Student: The target is the HicA protein from Actinomycetes: MADKQLDGLLKDLESQGFTIERRSRGLFAYSPDRTKAPVAIHLTPSDHRSWLNMLSQLKRAGYIRKRK
The starting antibody Fv is: VH: QVQLQQSGPRLVRPSQTLSLTCAISGDSINSVGSEWSWIRQSPSRGLEWLGRTIRLIKFNNDYAVSVKSRITVNPDTSRNQFTLQLNSVTPEDTALYYCARFRLLSPAMVIAYWGQGTLVTVSS VL: QSALTQPASVSGSPGQSITISCTGTSSNIGGDGSVSWYQQHPDKAPKVLLYDVSKRLSGVSSRFSGSKSGNTASLTISGLQAEDQADYHCSSTDSNNQTVFGGGTKLTVL

Structure prediction before any mutation:
């Protein structure tokens, strides 16, 4: 689940114009739409709910999921 | 199980380039979110972070303002190592140099592993 | 000249509690900055005790605890033991990804 899924997500986000920045307290995805709030990216293996919540926030920021 | 093994010269002349290597075992330099840093320690300055390379989508580098004009940190994925190059050294650069591994864990967990240290003397 | 200010030395007797302060600015400790604490025995590399202000690395004794308030982070060592005699360093990474250290604190166990 961990590194491969996350690596794929980050590449997908970049292809859609998001930028990934390291902050003091974690990674954040910034939408190309500057009116959207940045979304925290979770690096640790976490429960499925935490992963889905992150994807939901990314979708609100304009992310379009391309894979099943 | 992550180990960092340092190599490089112990004596460097003023105006030369200090070059150190940190070889990684037990993990990949290419791990997502991994951060690889150089830190030095001297009696007069204490611990001083010099720079890092961090694997996001690609490697992004950050350098301490105090050395930004002279420093390069290079990841080498083929050899699973990273290097420090510090140009135009002076005796003020004499220090015990460490490489270190940090990983950003969500939310903001940091795990540090340190190399064994390399005492570099800058003297004519 | 350290970006973070620590007392140069602190001392305590076995069994006592001591606290080491680390003061920075609103751009690091006082803001979004992370806080880490390192223990360093003579001739050894530093070892992470705490990260993210108060979280202990696996295997670190619960005698070590951390907190922050405003621009000041604190490391507290309870039940002081002879092996705790070491140098202690605080660190923070600011919003510009600059990592800074305190000047270090020498803990003497009397």
């Amino acid at each position: 689940m961990a590194d491969k899924q996350l690596d794929g997500l980050l590449k997908d986000l970049e292809s859609q114009g998001f930028t990934i920045e390291r902050r003091s307290r974690g990674l954040f995805a910034y939408s190309p739409d500057r009116t959207k709030a940045p979304v925290a990216i979770h690096l640790t293996p976490s429960d499925h709910r935490s992963w889905l919540n992150m994807l939901s926030q990314l979708k609100r920021a304009g992310y379009i999921r391309k894979r099943k | 199980q992550v180990q960092l093994q340092q190599s490089g010269p112990r004596l460097v002349r003023p105006s030369q380039t200090l070059s150190l290597t940190c070889a990684i075992s037990g993990d990949s330099i290419n791990s997502v979110g991994s951060e690889w840093s150089w830190i030095r320690q001297s009696p007069s300055r204490g611990l001083e972070w010099l720079g890092r390379t961090i694997r996001l989508i690609k490697f992004n580098n950050d350098y301490a303002v105090s050395v930004k004009s002279r420093i390069t940190v290079n990841p080498d994925t083929s050899r699973n190592q990273f290097t420090l190059q510090l140009n135009s050294v002076t005796p003020e650069d004499t220090a015990l140099y460490y490489c270190a591994r940090f990983r950003l864990l969500s939310p903001a967990m940091v795990i540090a592993y340190w190399g064994q240290g390399t005492l570099v003397t800058v003297s004519s | 000249q350290s970006a973070l200010t620590q007392p140069a030395s602190v001392s305590g007797s076995p069994g006592q509690s001591i606290t080491i302060s680390c003061t920075g600015t609103s751009s690091n400790i006082g803001g979004d900055g992370s806080v880490s604490w390192y223990q360093q025995h003579p001739d050894k590399a530093p070892k992470v005790l705490l990260y993210d202000v108060s979280k202990r690395l696996s295997g670190v004794s619960s005698r070590f605890s951390g907190s922050k308030s405003g621009n000041t982070a604190s490391l507290t060592i309870s039940g002081l033991q002879a092996e705790d005699q070491a140098d202690y360093h605080c660190s923070s990474t600011d919003s510009n990804n600059q990592t800074v250290f305190g000047g270090g604190t020498k803990l003497t166990v009397l």
All structures and binding outcomes here are computational estimates, and none has been measured.

Numbering each chain sequentially, the first mutant has heavy V to W at position 32, R to I at 52, L to Y at 104 and S to G at 106. Heavy V32 touches target L6 and D7, heavy R52 sits near target R22, heavy L104 meets target R22 and L27, and heavy S106 grazes target I41 and H42. Say whether this raises binding.

Tutor: It doesn't; predicted binding falls, so the start remains the working design. The mutant cannot be placed reliably, leaving no contacts to explain why.

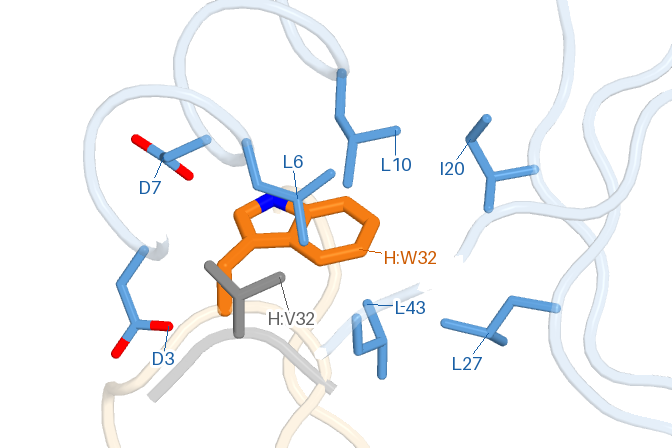
Heavy V to W at position 32, old side chain gray and new orange, with target residues including L6 and D7 in blue. Each close-up shows one of several predicted models, with close polar atoms joined by dashes; some don't hold up in repeat predictions, and the text doesn't count them.

Student: Next is heavy I to V at position 57, which touches target L10 and E14, and heavy A to Y at 108, whose backbone hydrogen-bonds to that of target R25. Does it attach better?

Tutor: Yes, it is predicted to, and becomes the working design. Heavy V57 keeps both helix contacts and adds target K11, while heavy Y108 has no stable partner. The smaller valine may fit the helix better, but neither substitution is isolated.

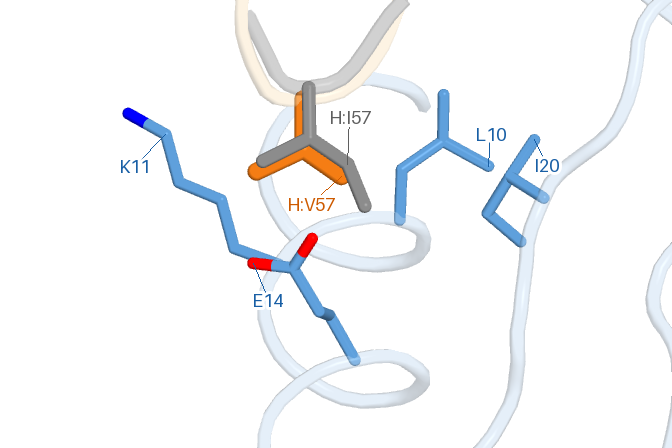
Heavy I to V at position 57, with target L10, K11 and E14.

Student: Take heavy K to R at position 58, with light S to P at 34 and N to D at 97. The lysine has no lasting contact, the serine grazes target S24, and the asparagine rests on target R22, hydrogen-bonding to its backbone. Tell me if this compromises binding.

Tutor: It doesn't; predicted binding strengthens, and all three carry forward. Heavy R58 forms a salt bridge with target E14, and light P34 rests against target S24. Light D97 pairs with target R23 and bonds to the target S24 backbone. Complementary charges plausibly help.

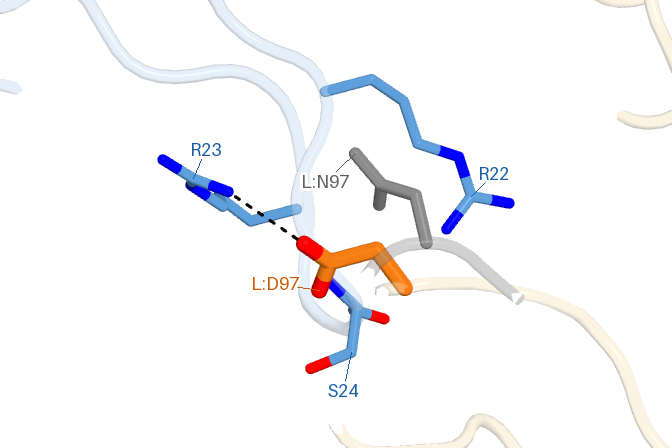
Light N to D at position 97, with target R22, R23 and S24.

Student: Now light D to N at position 97 reverts that aspartate, alongside heavy S to R at 31, V to I at 32 and Y to V at 108. Heavy S31 grazes target D3, heavy V32 touches target D3, L6 and D7, and heavy Y108 now leans on target R25. Is this a worse binder than the working design?

Tutor: Yes, it is predicted to bind worse. Heavy R31 pairs with target D3, and packing persists. However, heavy I32 lacks valine's backbone hydrogen bond to target D3, and light N97 loses the bridge to target R23; either might contribute.

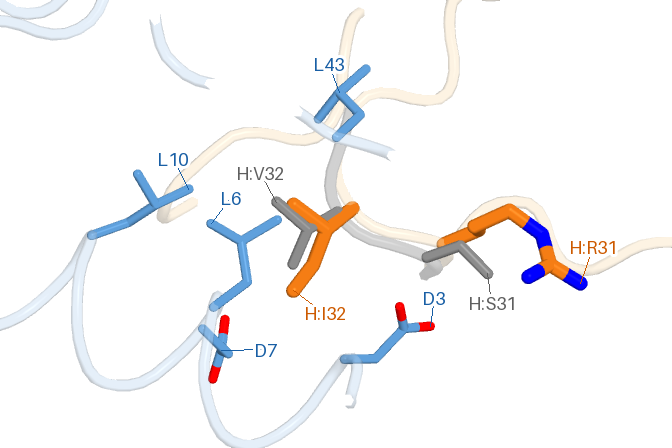
Heavy V to I at position 32 and S to R at 31, with target D3, L6 and D7.

Student: At two of those sites, facing target D3 and R23 respectively, does heavy V to N at position 32 with light D to T at 97 sacrifice strength?

Tutor: Yes, predicted strength drops sharply. Heavy N32 hydrogen-bonds to target D7 but leaves target D3, and light T97 only packs. Losing valine's fit and aspartate's polar contacts together may explain it.

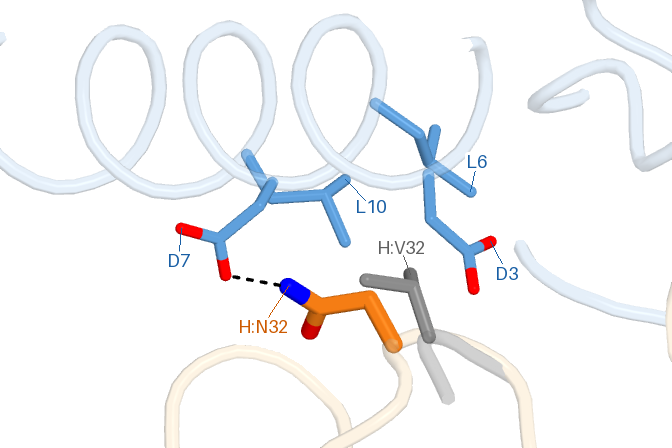
Heavy V to N at position 32, with target D3, L6 and D7.

Student: Consider heavy S to T at position 31, R to K at 58, Y to V at 108 and A to V at 112. The first three meet target D3, E14 and R25 respectively; the alanine has no stable partner. Stronger or weaker?

Tutor: Neither; predicted binding is about equal, so the working design stays. Heavy V108 still touches target R25. Heavy K58 loses the bridge to target E14, suggesting it is dispensable here.

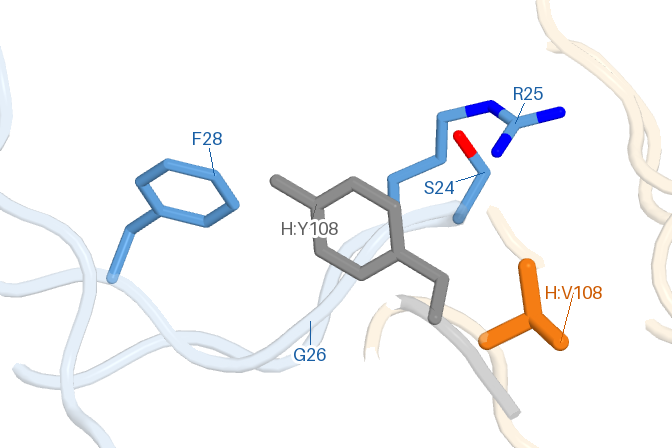
Heavy Y to V at position 108, with target S24, R25 and G26.

Student: Next come heavy L to V at position 56, V to S at 57, R to M at 58 and L to F at 105. Heavy L56 touches target I20 and L27, heavy V57 target L10 and E14, heavy R58 target E14, and heavy L105 nothing consistently. Say whether binding rises.

Tutor: It doesn't; predicted binding falls steeply, in a different pose. Heavy V56 and S57 meet target I20 and E21, heavy M58 disengages, and heavy F105 takes over target L27. Smaller, less hydrophobic side chains may release the loop from the target helix.

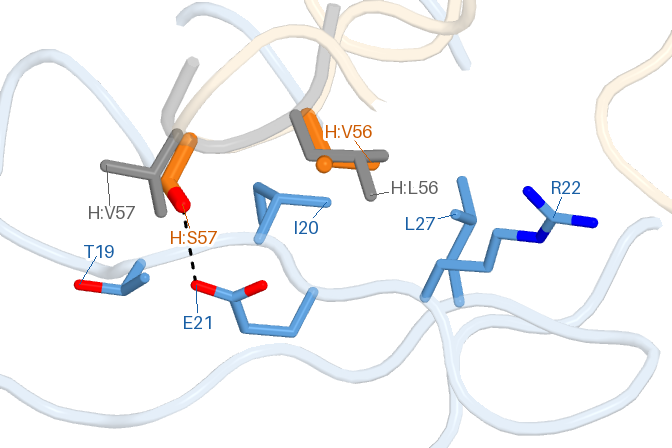
Heavy L to V at position 56 and V to S at 57, with the old binder laid onto the new pose near target I20 and E21.

Student: Take heavy R to N at position 103 and L to I at 105, with light G to Q at 33 and D to E at 97. The arginine grazes target L43, the leucine is unengaged, the glycine brushes target R25, and the aspartate pairs with target R23. Could you say whether it attaches better?

Tutor: No, it is modelled about as before and is not kept. Light E97 preserves aspartate's contacts, suggesting either acid serves. Light Q33 hydrogen-bonds to target S24, while neither heavy substitution makes lasting contact.

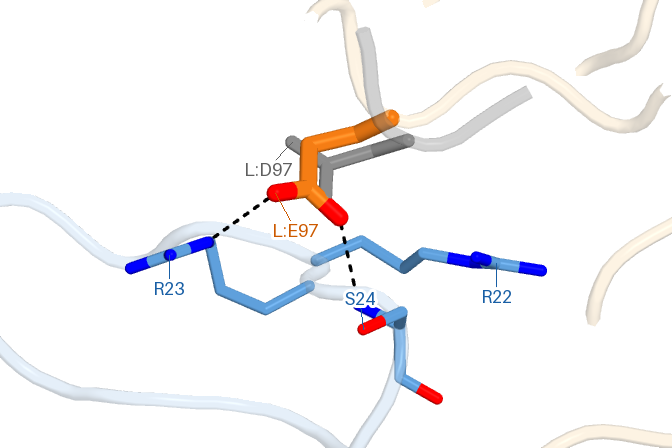
Light D to E at position 97, with target R22, R23 and S24.

Student: Now heavy S to T at position 31, S to D at 106 and Y to V at 108. The serines skim target D3 and H42 respectively, and the tyrosine touches target R25. Tell me if binding is compromised.

Tutor: No, predicted binding is intact, though the working design stays. Heavy T31 and V108 keep similar contacts, and heavy D106 loses only a marginal one.

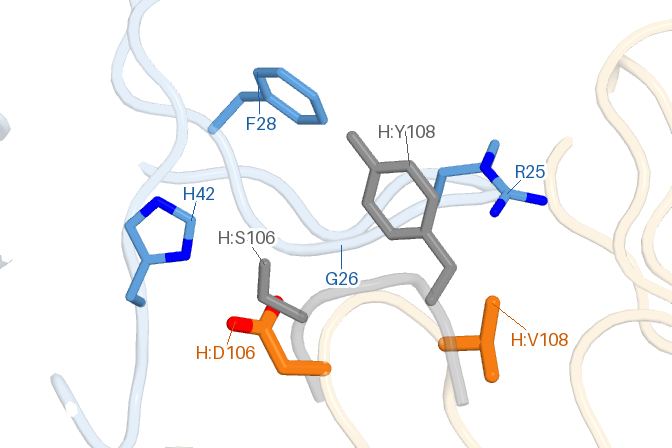
Heavy Y to V at position 108 and S to D at 106, with target R25 and H42.

Student: Consider heavy Y to V at position 108 and A to V at 112, with light T to S at 93 and S to D at 95. The tyrosine touches target R25 and the threonine target S24; the others are unengaged. Is this a worse binder?

Tutor: No, it is predicted to bind better, and all four carry forward. Heavy V108 retains target R25, light S93 loosens from target S24, and the other two stay unengaged. Light D97 gains a backbone hydrogen bond with target R22. Both heavy substitutions appear in an earlier neutral mutant, so the light pair may help by settling their loop, though nothing isolates that.

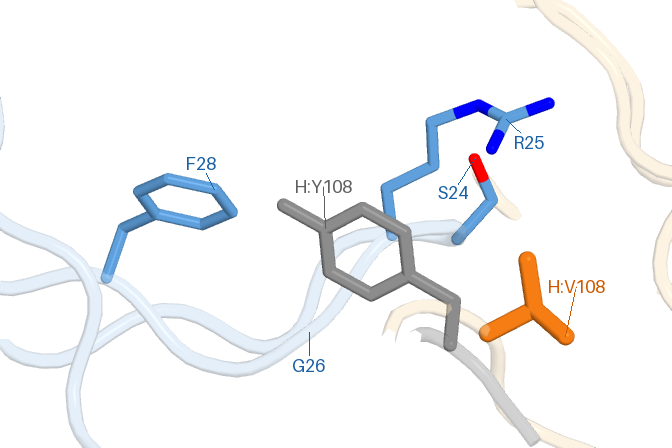
Heavy Y to V at position 108, with target R25, G26 and F28.

Student: Next are heavy E to W at position 35 and P to W at 107, with light D to Q at 97. The acids pair with target R22 and R23 respectively, and the proline skims target S24 to G26. Does this sacrifice strength?

Tutor: Yes, the predicted loss is large. Both salt bridges vanish, although heavy D62 picks up target R22 and heavy W107 reaches target H42. Heavy R52 and M109 stop packing against target R22, so lost charge and added bulk probably disrupt this site.

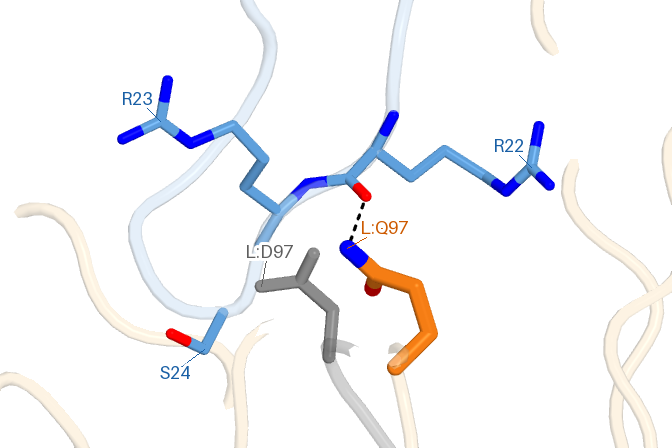
Light D to Q at position 97, with target R22, R23 and S24.

Student: Take heavy R to D at position 52 and M to E at 109, with light D to K at 52. Both heavy residues touch target R22, the methionine also bonds backbone to backbone with target S24, and the aspartate pairs with target R25. Stronger or weaker?

Tutor: Much weaker in the prediction, with a shifted pose. Heavy D52 pairs with target R22, but heavy E109 and light K52 disengage. Relieving one repulsion apparently cannot offset lost packing and a reversed charge near target R25.

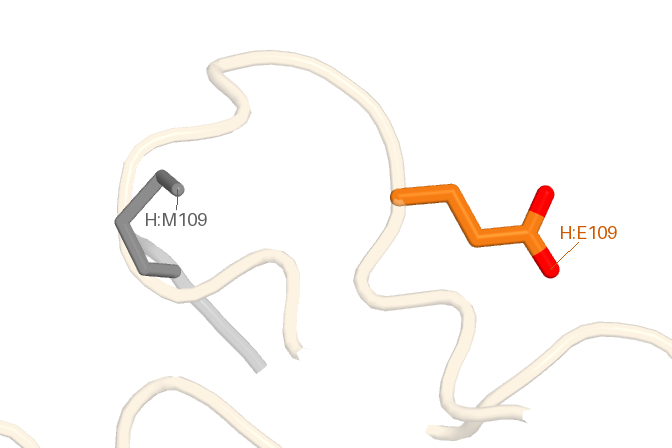
Heavy M to E at position 109, with the old binder laid onto the new pose and no target residue close enough to draw.

Student: Now heavy G to R at position 33, which brushes target L27 and L43, and heavy R to N at 58, partner of target E14. Say whether this raises binding.

Tutor: It doesn't; predicted binding drops greatly. Heavy R33 pairs with target D3 and touches target L43, but heavy N58 disengages, and heavy V32 and light D97 each lose a backbone hydrogen bond. Since an earlier mutant tolerates losing the target E14 bridge, crowding at heavy position 33 is plausible, though unproven.

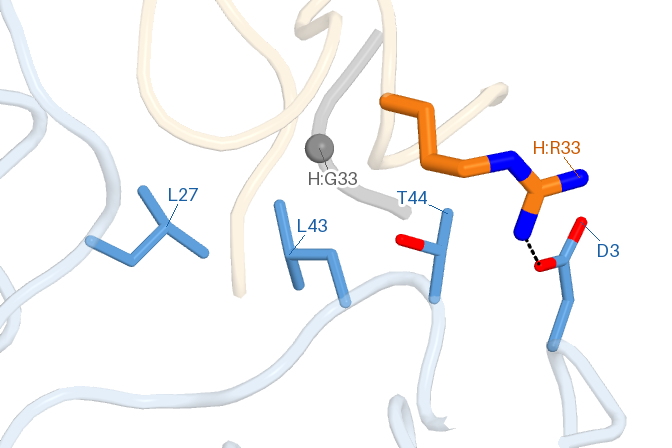
Heavy G to R at position 33, with target D3, L27 and L43.

Student: Consider heavy W to L at position 36, R to K at 55, F to S at 102 and P to D at 107. The tryptophan is unengaged, the arginine pairs with target D7, the phenylalanine grazes target R22, and the proline skims target S24 to G26. Does it attach better?

Tutor: No, it is modelled about as before and is not kept. Heavy K55 preserves the bridge, and the others make little or no contact. Light D97 loses its bridge to target R23 and heavy V108 leaves target R25; the contacts don't explain why that is tolerated.

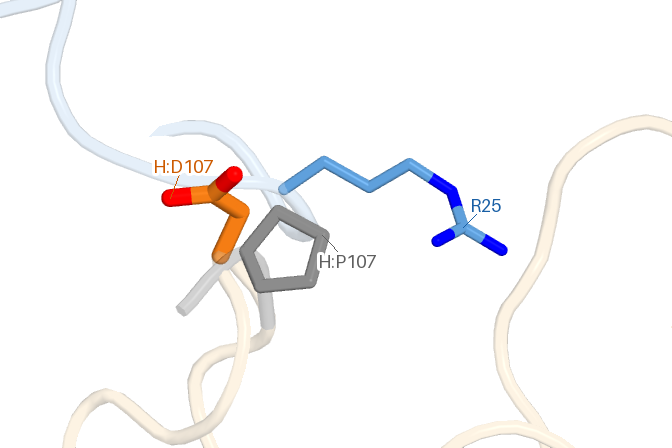
Heavy P to D at position 107, with target R25.

Student: Take heavy I to M at position 54 and M to N at 109. Both originals rest on target R22, and heavy M109 bonds to the target S24 backbone. Tell me if this compromises binding.

Tutor: Yes, predicted binding is severely compromised. Heavy M54 still packs, but heavy N109 only grazes target R22 and loses the backbone bond. A long nonpolar side chain probably suits the arginine's hydrocarbon stem, though both substitutions could contribute.

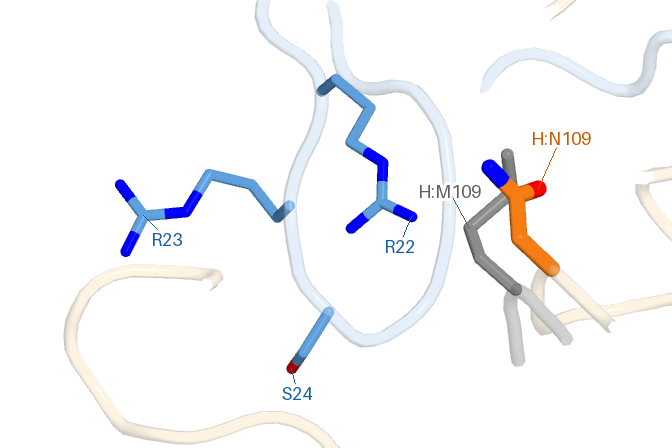
Heavy M to N at position 109, with target R22, R23 and S24.

Student: Which design is best overall?

Tutor: The working design with heavy V57, R58, V108 and V112 and light P34, S93, D95 and D97, predicted to bind far better than the start: VH: QVQLQQSGPRLVRPSQTLSLTCAISGDSINSVGSEWSWIRQSPSRGLEWLGRTIRLVRFNNDYAVSVKSRITVNPDTSRNQFTLQLNSVTPEDTALYYCARFRLLSPVMVIVYWGQGTLVTVSS VL: QSALTQPASVSGSPGQSITISCTGTSSNIGGDGPVSWYQQHPDKAPKVLLYDVSKRLSGVSSRFSGSKSGNTASLTISGLQAEDQADYHCSSSDDNDQTVFGGGTKLTVL

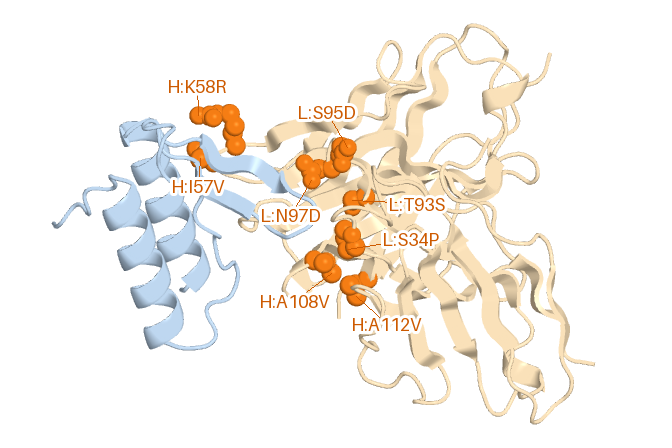
The final complex, target pale blue and binder pale orange, with side chains that differ from the start as orange spheres.

Student: What does this target want from a binder?

Tutor: The predictions favor acids facing its arginines: heavy E35 for target R22, light D or E at 97 for target R23, and light D32 and D52 for target R25. They also favor nonpolar packing, with heavy I54 and M109 on target R22, heavy L56 on target I20 and L27, and compact heavy V32 and V57 along the helix. There, heavy R or K at 55 complements target D7, while the bridge from heavy R58 seems optional.

Because substitutions come in groups, the warnings are inferences: avoid bulk at heavy 33 and 35, polar replacements at heavy 32, 57 and 109, a neutral residue at light 97, and positive charge at light 52. A new salt bridge does not appear to repay disrupted packing and backbone bonds.